Client: The target is a bacterial glutaredoxin, and the site mixes exposed hydrophobic side chains with charged ones and open loop backbone. How does a small binder cover the greasy parts without stranding the polar ones?

Target sequence: MKVNVIGSHLCTDTLYALVKLKDKKIEVEFEDISSSFPSLKAFLKARENNPIYNNVKKNGGIGIPFFTLEDGTRTFELDEVLKKIMED

Starting 94-residue minibinder: SSEALRELRRLFKSGDVEALKEFFSKYGMDLDKSEVKTLLELYKELGDKEGFVRFLHREFFGEASDSEDEFDEEEKKEARSLIEEAIRAFERRN

Here is the predicted structure of the unmutated complex.
Amino acid sequence: MKVNVIGSHLCTDTLYALVKLKDKKIEVEFEDISSSFPSLKAFLKARENNPIYNNVKKNGGIGIPFFTLEDGTRTFELDEVLKKIMED
Amino acid sequence: SSEALRELRRLFKSGDVEALKEFFSKYGMDLDKSEVKTLLELYKELGDKEGFVRFLHREFFGEASDSEDEFDEEEKKEARSLIEEAIRAFERRN
């Protein structure tokens, strides 16, 4: 199973998620929004334009880490990702 | 430059959206108010706030990838008011 993670190496929740996912022997793709300014700018534009961030923005959150699974699951919740991994 | 890093640090701590937007524009980074507000939210939520400010400073002032060797340039500039000089200075750090 492959999991895409959009987050930041400066974000504690992102680092925690990466550690927990590494223990599960799955392929993790990490997209670090703080790796370059163009990467950060791309995240800012995505957050502005994509409605998946609407509840996060309404609640005052950033929207990282953000997880995408091969089955099309998109979530901000690490627990949901871990549950799906354990189903297999 | 050291002065620009201190100003960036101060601006993020202050939360002044307009001043921060002007700072980015001065250094060629055109961000609208919504984007600047999101950066301030990032600053507030990130565990490594100083790392975030230093990341932005590195991107603005052309300290190439931080995986490279450290570069020191003698800073004899009594003022870092000249944008061009600060951009080319590589001062740092270290």

Consultant: We can take that edit by edit, comparing each trial with the template, the best design so far. All the structures and binding effects are computed, not measured, and may be mistaken.

Client: Trial 1 makes L31F and G47S in the binder's loops. L31 rests against target F37 and K41, and G47 forms a backbone hydrogen bond with target L10.

Consultant: Predicted affinity is higher, so both edits enter the template. F31 lies against target K41 and L44. S47 keeps the backbone bond and adds hydrogen bonds to target T12. Either the larger hydrophobic surface or the new hydroxyl could be responsible.

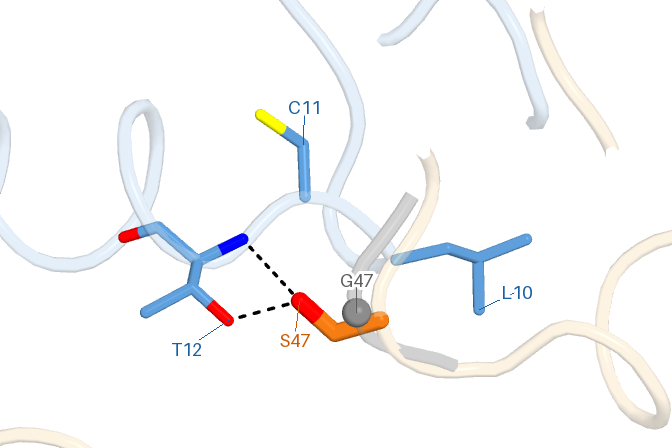
G47S beside target L10, C11 and T12, with the old side chain gray, the new one orange and target residues blue. Each close-up shows one of several predicted models, with close polar atoms joined by dashes; a bond that most other predictions lack is treated as absent in the text.

Client: Trial 2 combines E35Q, S47D and F55Y. Binder E35 forms salt bridges with target K41 and K45, S47 bonds to target L10 and T12, and F55, in helix 4, covers target S34 to S36 and L40.

Consultant: This design is far less likely to bind, by the model. It has no reliable pose, so there are no new contacts to read. Lost salt bridges, a carboxylate near backbone or a crowded tyrosine hydroxyl might each contribute.

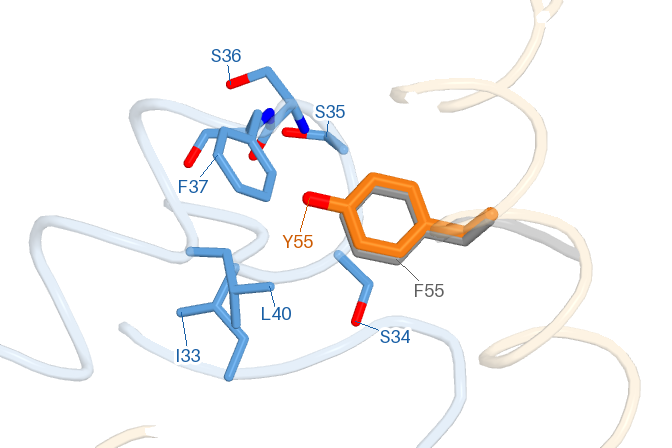
F55Y with target I33 to F37 and L40.

Client: Trial 3 is S65G in a loop and A79S in helix 5. Neither original residue touches the target consistently.

Consultant: The pair is expected to help and is carried forward. Neither new residue makes a steady contact, and binder E35 loses its salt bridge to target K45, so the contacts don't explain the gain.

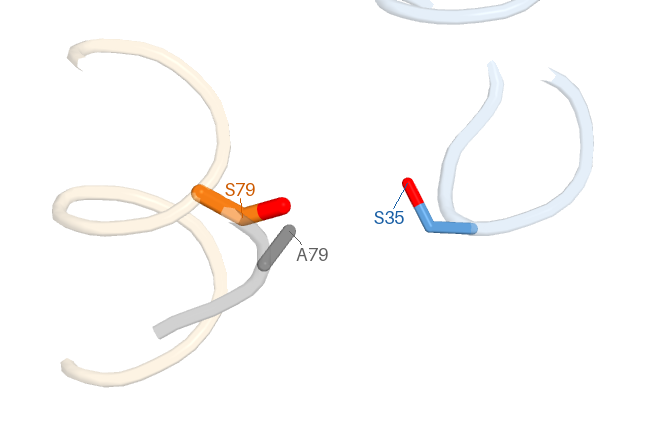
A79S near target S35, with the old binder laid onto the new pose.

Client: Trial 4 brings E41L in helix 3 and I83T in helix 5. E41 leans on target I62, and I83 on target S39.

Consultant: The result is superior by the score and becomes the template. L41 stays on target I62, plausibly a better partner for leucine than for a charged residue. T83 meets target F30, while binder L42 gains target I33 and binder A86 gains target H9. Binder S47 lets go of target T12 and bonds further to the L10 backbone. The credit can't be divided between the edits.

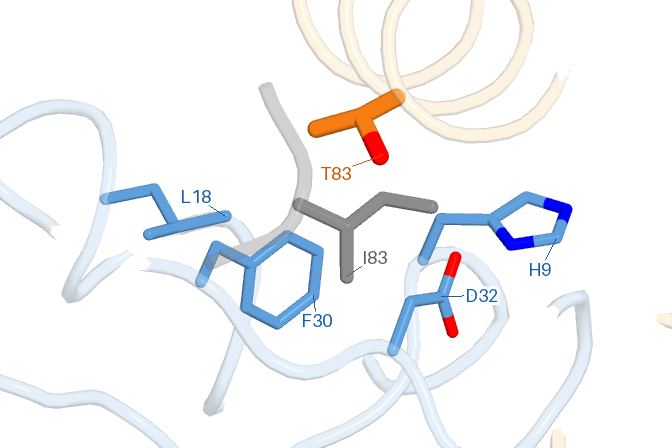
I83T with target H9, L18, F30 and D32, the old binder laid onto the new pose.

Client: What about L41N and L42Q in trial 5? Both leucines touch target I62, and L42 also reaches target I33.

Consultant: Predicted affinity is lower, and the leucines stay. N41 hydrogen-bonds to the backbone of target G60, while Q42 keeps I62 but loses I33. The new bond probably cannot repay the loss of hydrophobic cover over those isoleucines.

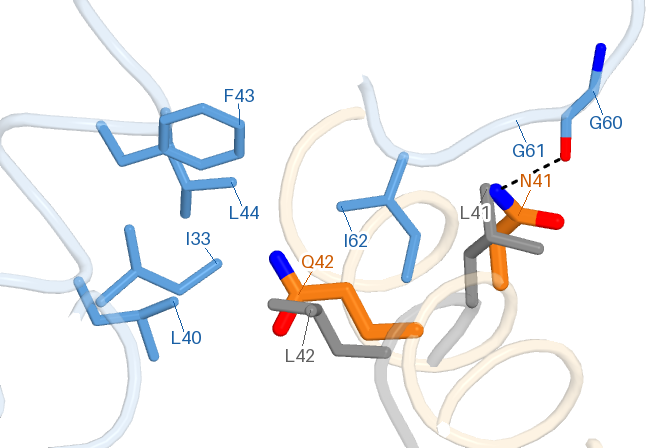
L41N and L42Q with target I33, L40, F43, L44 and G60 to I62.

Client: Trial 6 has F23L and S34D. Binder F23, in helix 2, has no lasting target contact, and S34, in helix 3, only grazes target E48.

Consultant: They are predicted to be tolerated, with no gain, so the template stands. L23 also stays off the target. D34 puts a negative charge near target E48 without evident cost, perhaps because water screens it.

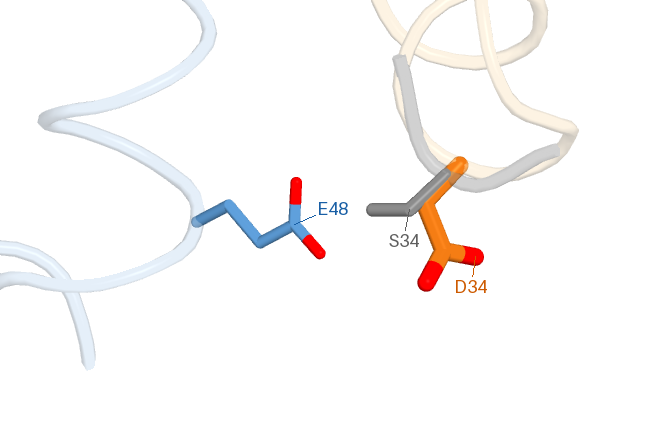
S34D beside target E48.

Client: Trial 7 pairs L42F with E91K. L42 sits on target I33 and I62, and E91, in helix 5, on target V19.

Consultant: That is expected to hurt, and neither edit is kept. F42 additionally reaches target L40, F43 and L44, but the pose shifts. K91 leaves V19, and helix 5 also loses target H9, L18 and F30. The ring may be too bulky for the original seating, though the charge reversal could matter too.

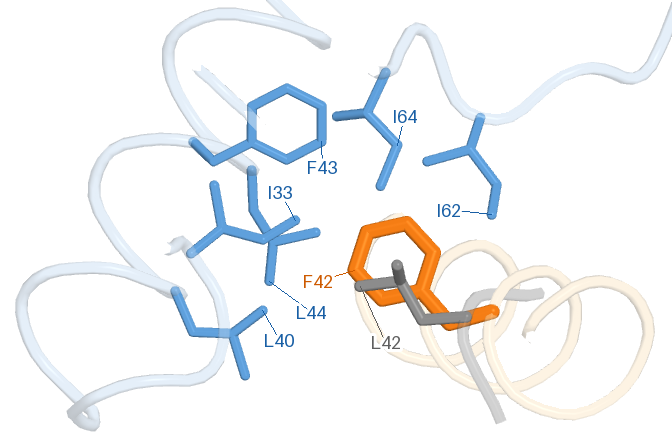
L42F among target I33, L40, F43, L44, I62 and I64.

Client: Trial 8 is F31M with F55N. In the template, F31 touches target F37 and L44, and F55 spans target S34 to F37.

Consultant: By the model, this one is less likely to bind, so it is dropped. M31 retains only F37, and N55 trades broad packing for a hydrogen bond to the target S34 backbone. Reduced surface coverage is a likely cause.

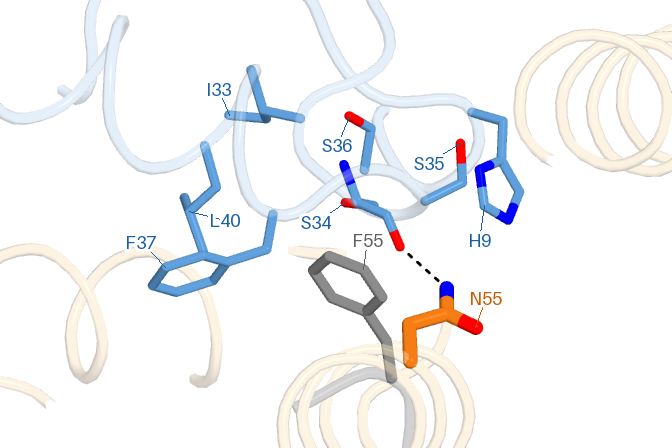
F55N with target H9, I33 to F37 and L40.

Client: Trial 9 makes F61E in helix 4, plus D66N and F71P in a loop. None of the old residues is in steady contact with the target.

Consultant: The set is predicted to be advantageous and joins the template. P71 settles against target P38, and binder E68 now touches target F37, while E61 and N66 make no steady contact. Proline may restrict the loop to a useful shape, but its effect isn't isolated.

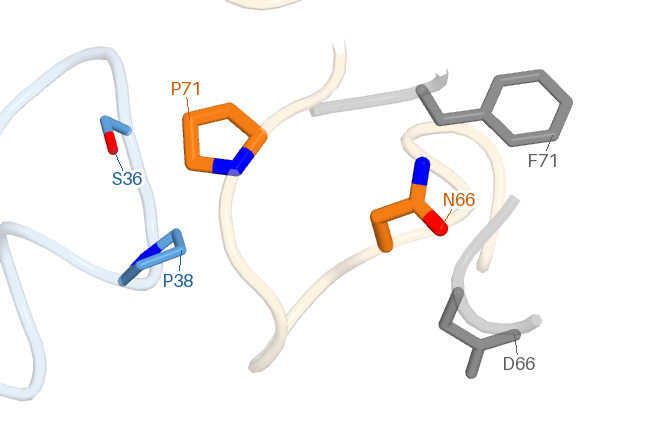
F71P and D66N with target S36 and P38, the old binder laid onto the new pose.

Client: Trial 10 tries L39H and F55Q. L39, in helix 3, packs against target L40, and F55 still lies along target S34 to F37.

Consultant: Predicted affinity is far lower, and the template is unchanged. H39 only brushes target L40 and L44. Q55 hydrogen-bonds to the backbone of target S34 and S35 but gives up the ring's packing. Making both positions polar probably weakens the hydrophobic center of the interface.

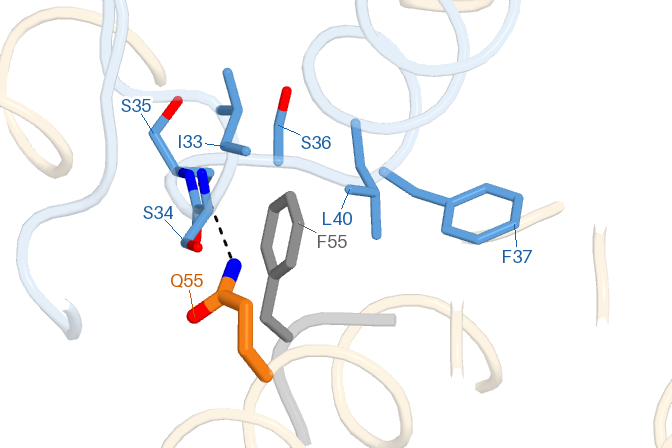
F55Q with target I33 to F37 and L40.

Client: Trial 11 has D32E, T38S and I87F. Binder D32 sits near the like charge of target E48. T38, in helix 3, touches target L44 and R47 and hydrogen-bonds to R47. I87 contacts target L18.

Consultant: The combination is inferior by the score and is set aside. E32 and F87 make no steady contact, and the pose moves. S38 keeps the hydrogen bond but loses the packing, which suggests that threonine's methyl group is useful, although any of the edits could be at fault.

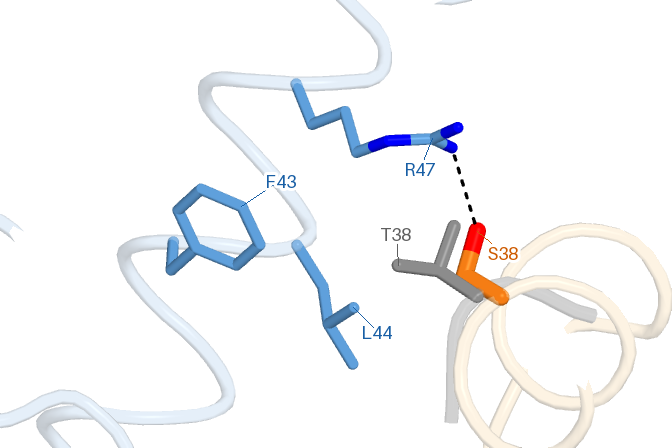
T38S with target F43, L44 and R47.

Client: In trial 12, L46F and E59V? Loop residue L46 touches target L10 and C11, and E59, in helix 4, touches target F37.

Consultant: Predicted affinity is about the same, so neither is adopted. V59 keeps F37 and F46 adds target S8, but binder S47 loses its bonds to the target L10 backbone. Extra packing and lost hydrogen bonding may cancel.

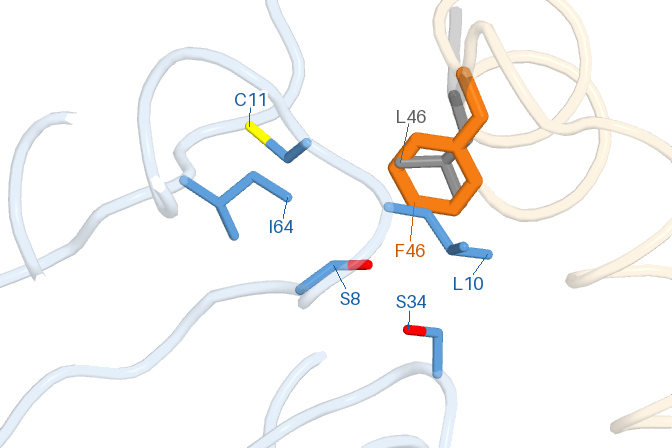
L46F with target S8, L10, C11, S34 and I64.

Client: Trial 13 uses E59V again, now with F31L. F31 currently covers target F37, K41 and L44.

Consultant: These edits are predicted to be tolerated, leaving the template as it is. L31 just skims K41 and L44, V59 holds F37, and binder L39 gains L44, perhaps compensating. So the ring at 31 seems dispensable here, and we shouldn't credit it alone for trial 1.

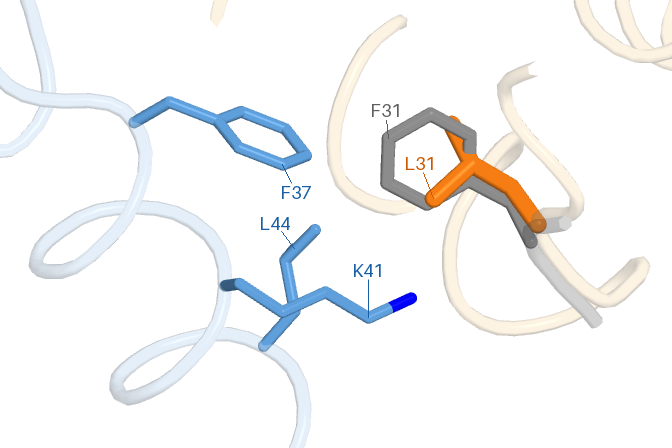
F31L with target F37, K41 and L44.

Client: Trial 14 is F31H and L41F. F31 has those same partners, and L41 rests on target I62.

Consultant: The pair is predicted to be damaging and is discarded. H31 keeps only a faint touch on target L44, while F41 spreads across target G60, G61 and I62. A polar ring may suit position 31 poorly, or position 41 may prefer a smaller side chain.

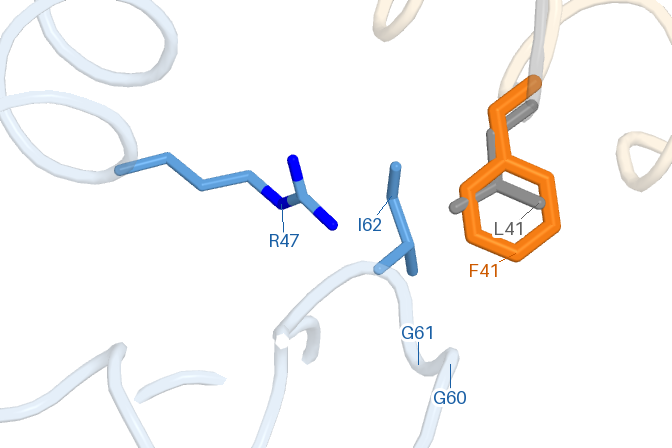
L41F with target R47, G60, G61 and I62.

Client: Trial 15 alters helix 5 with F90I and E91Q. F90 lies across target T12, L15, Y16 and V19, and E91 touches V19.

Consultant: By the model, it is about as likely to bind, and the template stays. Neither replacement holds a steady contact, and binder S79 and L82 lose target S35 and H9. That so much can go suggests this helix contributes little to predicted affinity.

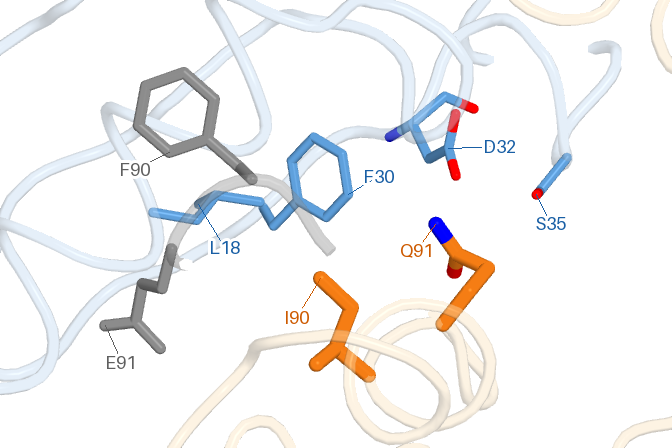
F90I and E91Q with target L18, F30, D32 and S35, the old binder laid onto the new pose.

Client: Trial 16 makes M29V, in a loop, and E59Q. Both original residues touch target F37.

Consultant: They are expected neither to help nor to hurt, and aren't kept. The shorter V29 hardly reaches F37, while Q59 maintains the contact. Position 59 apparently needs no charge, since glutamine and valine both serve.

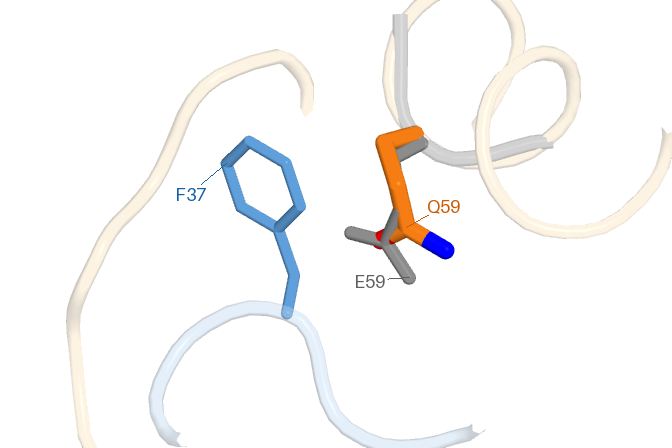
E59Q beside target F37.

Client: Trial 17 puts G51A, F55V and R58F into helix 4. G51 and R58 graze target L10 and S35 respectively, and F55 covers target S34 to F37.

Consultant: Predicted affinity falls, so the template is retained. A51 gains packing on L10, F58 finds no steady partner, and V55 reaches only S34. Hydrophobicity alone may be insufficient at 55, where phenylalanine's size and shape seem to matter.

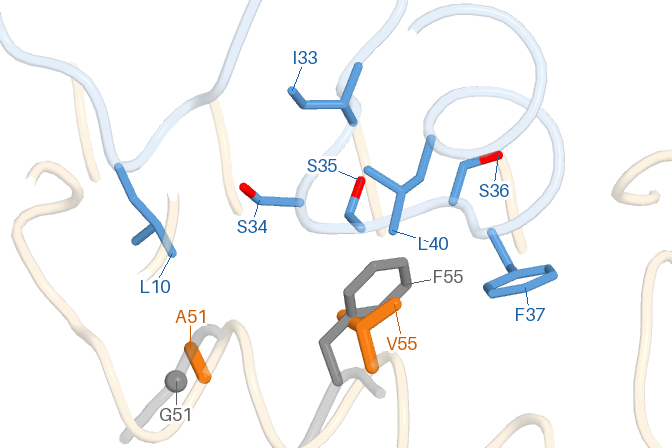
F55V and G51A with target L10, I33 to F37 and L40.

Client: Trial 18 is S79D and I87A. In the template, S79 hydrogen-bonds to target S35 and I87 touches target L18.

Consultant: The design is level by the score and doesn't replace the template. Both contacts vanish, as do those of binder T83 with target F30 and binder A86 with target H9. Again, helix 5 contacts look expendable.

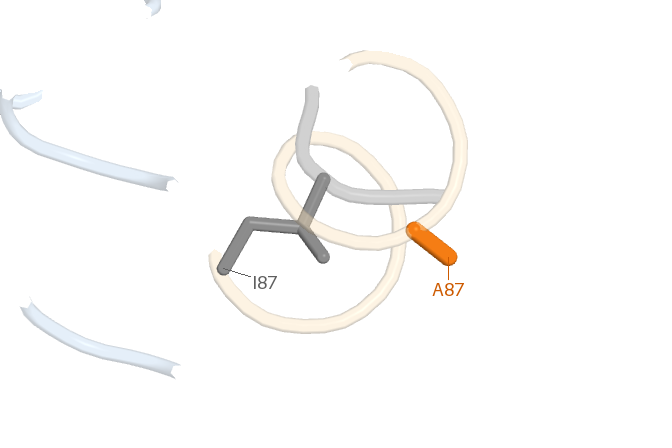
I87A, with the old binder laid onto the new pose and no target residue close enough to draw.

Client: Which design comes out best overall?

Consultant: The template from trial 9, carrying L31F, E41L, G47S, F61E, S65G, D66N, F71P, A79S and I83T. Its predicted affinity is far higher than the starting design's, and its modelled interface is confident.

Final sequence: SSEALRELRRLFKSGDVEALKEFFSKYGMDFDKSEVKTLLLLYKELSDKEGFVRFLHREFEGEAGNSEDEPDEEEKKESRSLTEEAIRAFERRN

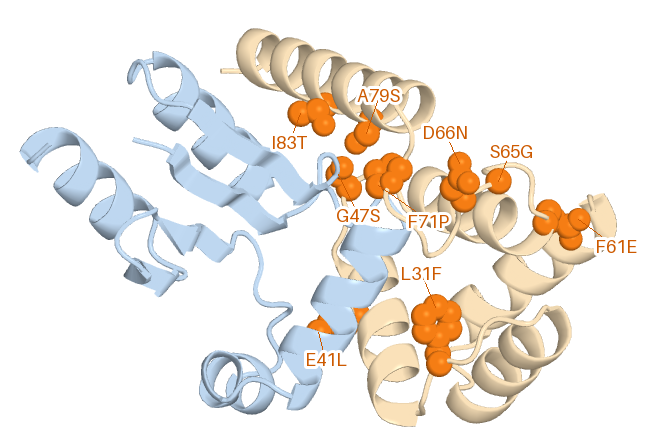
The final complex, with the target pale blue, the binder pale orange and side chains that differ from the start as orange spheres.

Client: So what does this target want from a binder?

Consultant: The predictions favor hydrophobic cover of fitting size over target I33, F37, L40, L44 and I62. That means leucines at binder 39, 41 and 42, phenylalanine or leucine at 31, and phenylalanine at 55 along target S34 to F37. Every trial replacing F55 has lower predicted affinity, though each includes other edits.

Around that center, they favor threonine at binder 38 to both pack and hydrogen-bond with target R47, serine at 47 against the target L10 backbone, and possibly proline at 71 beside target P38. Binder positions 29 and 59 and several helix 5 contacts look more permissive.

They argue against polar replacements at binder 31, 39, 41, 42 and 55, even those that gain a hydrogen bond, and against enlarging 41 or 42 to phenylalanine merely to touch more of the target.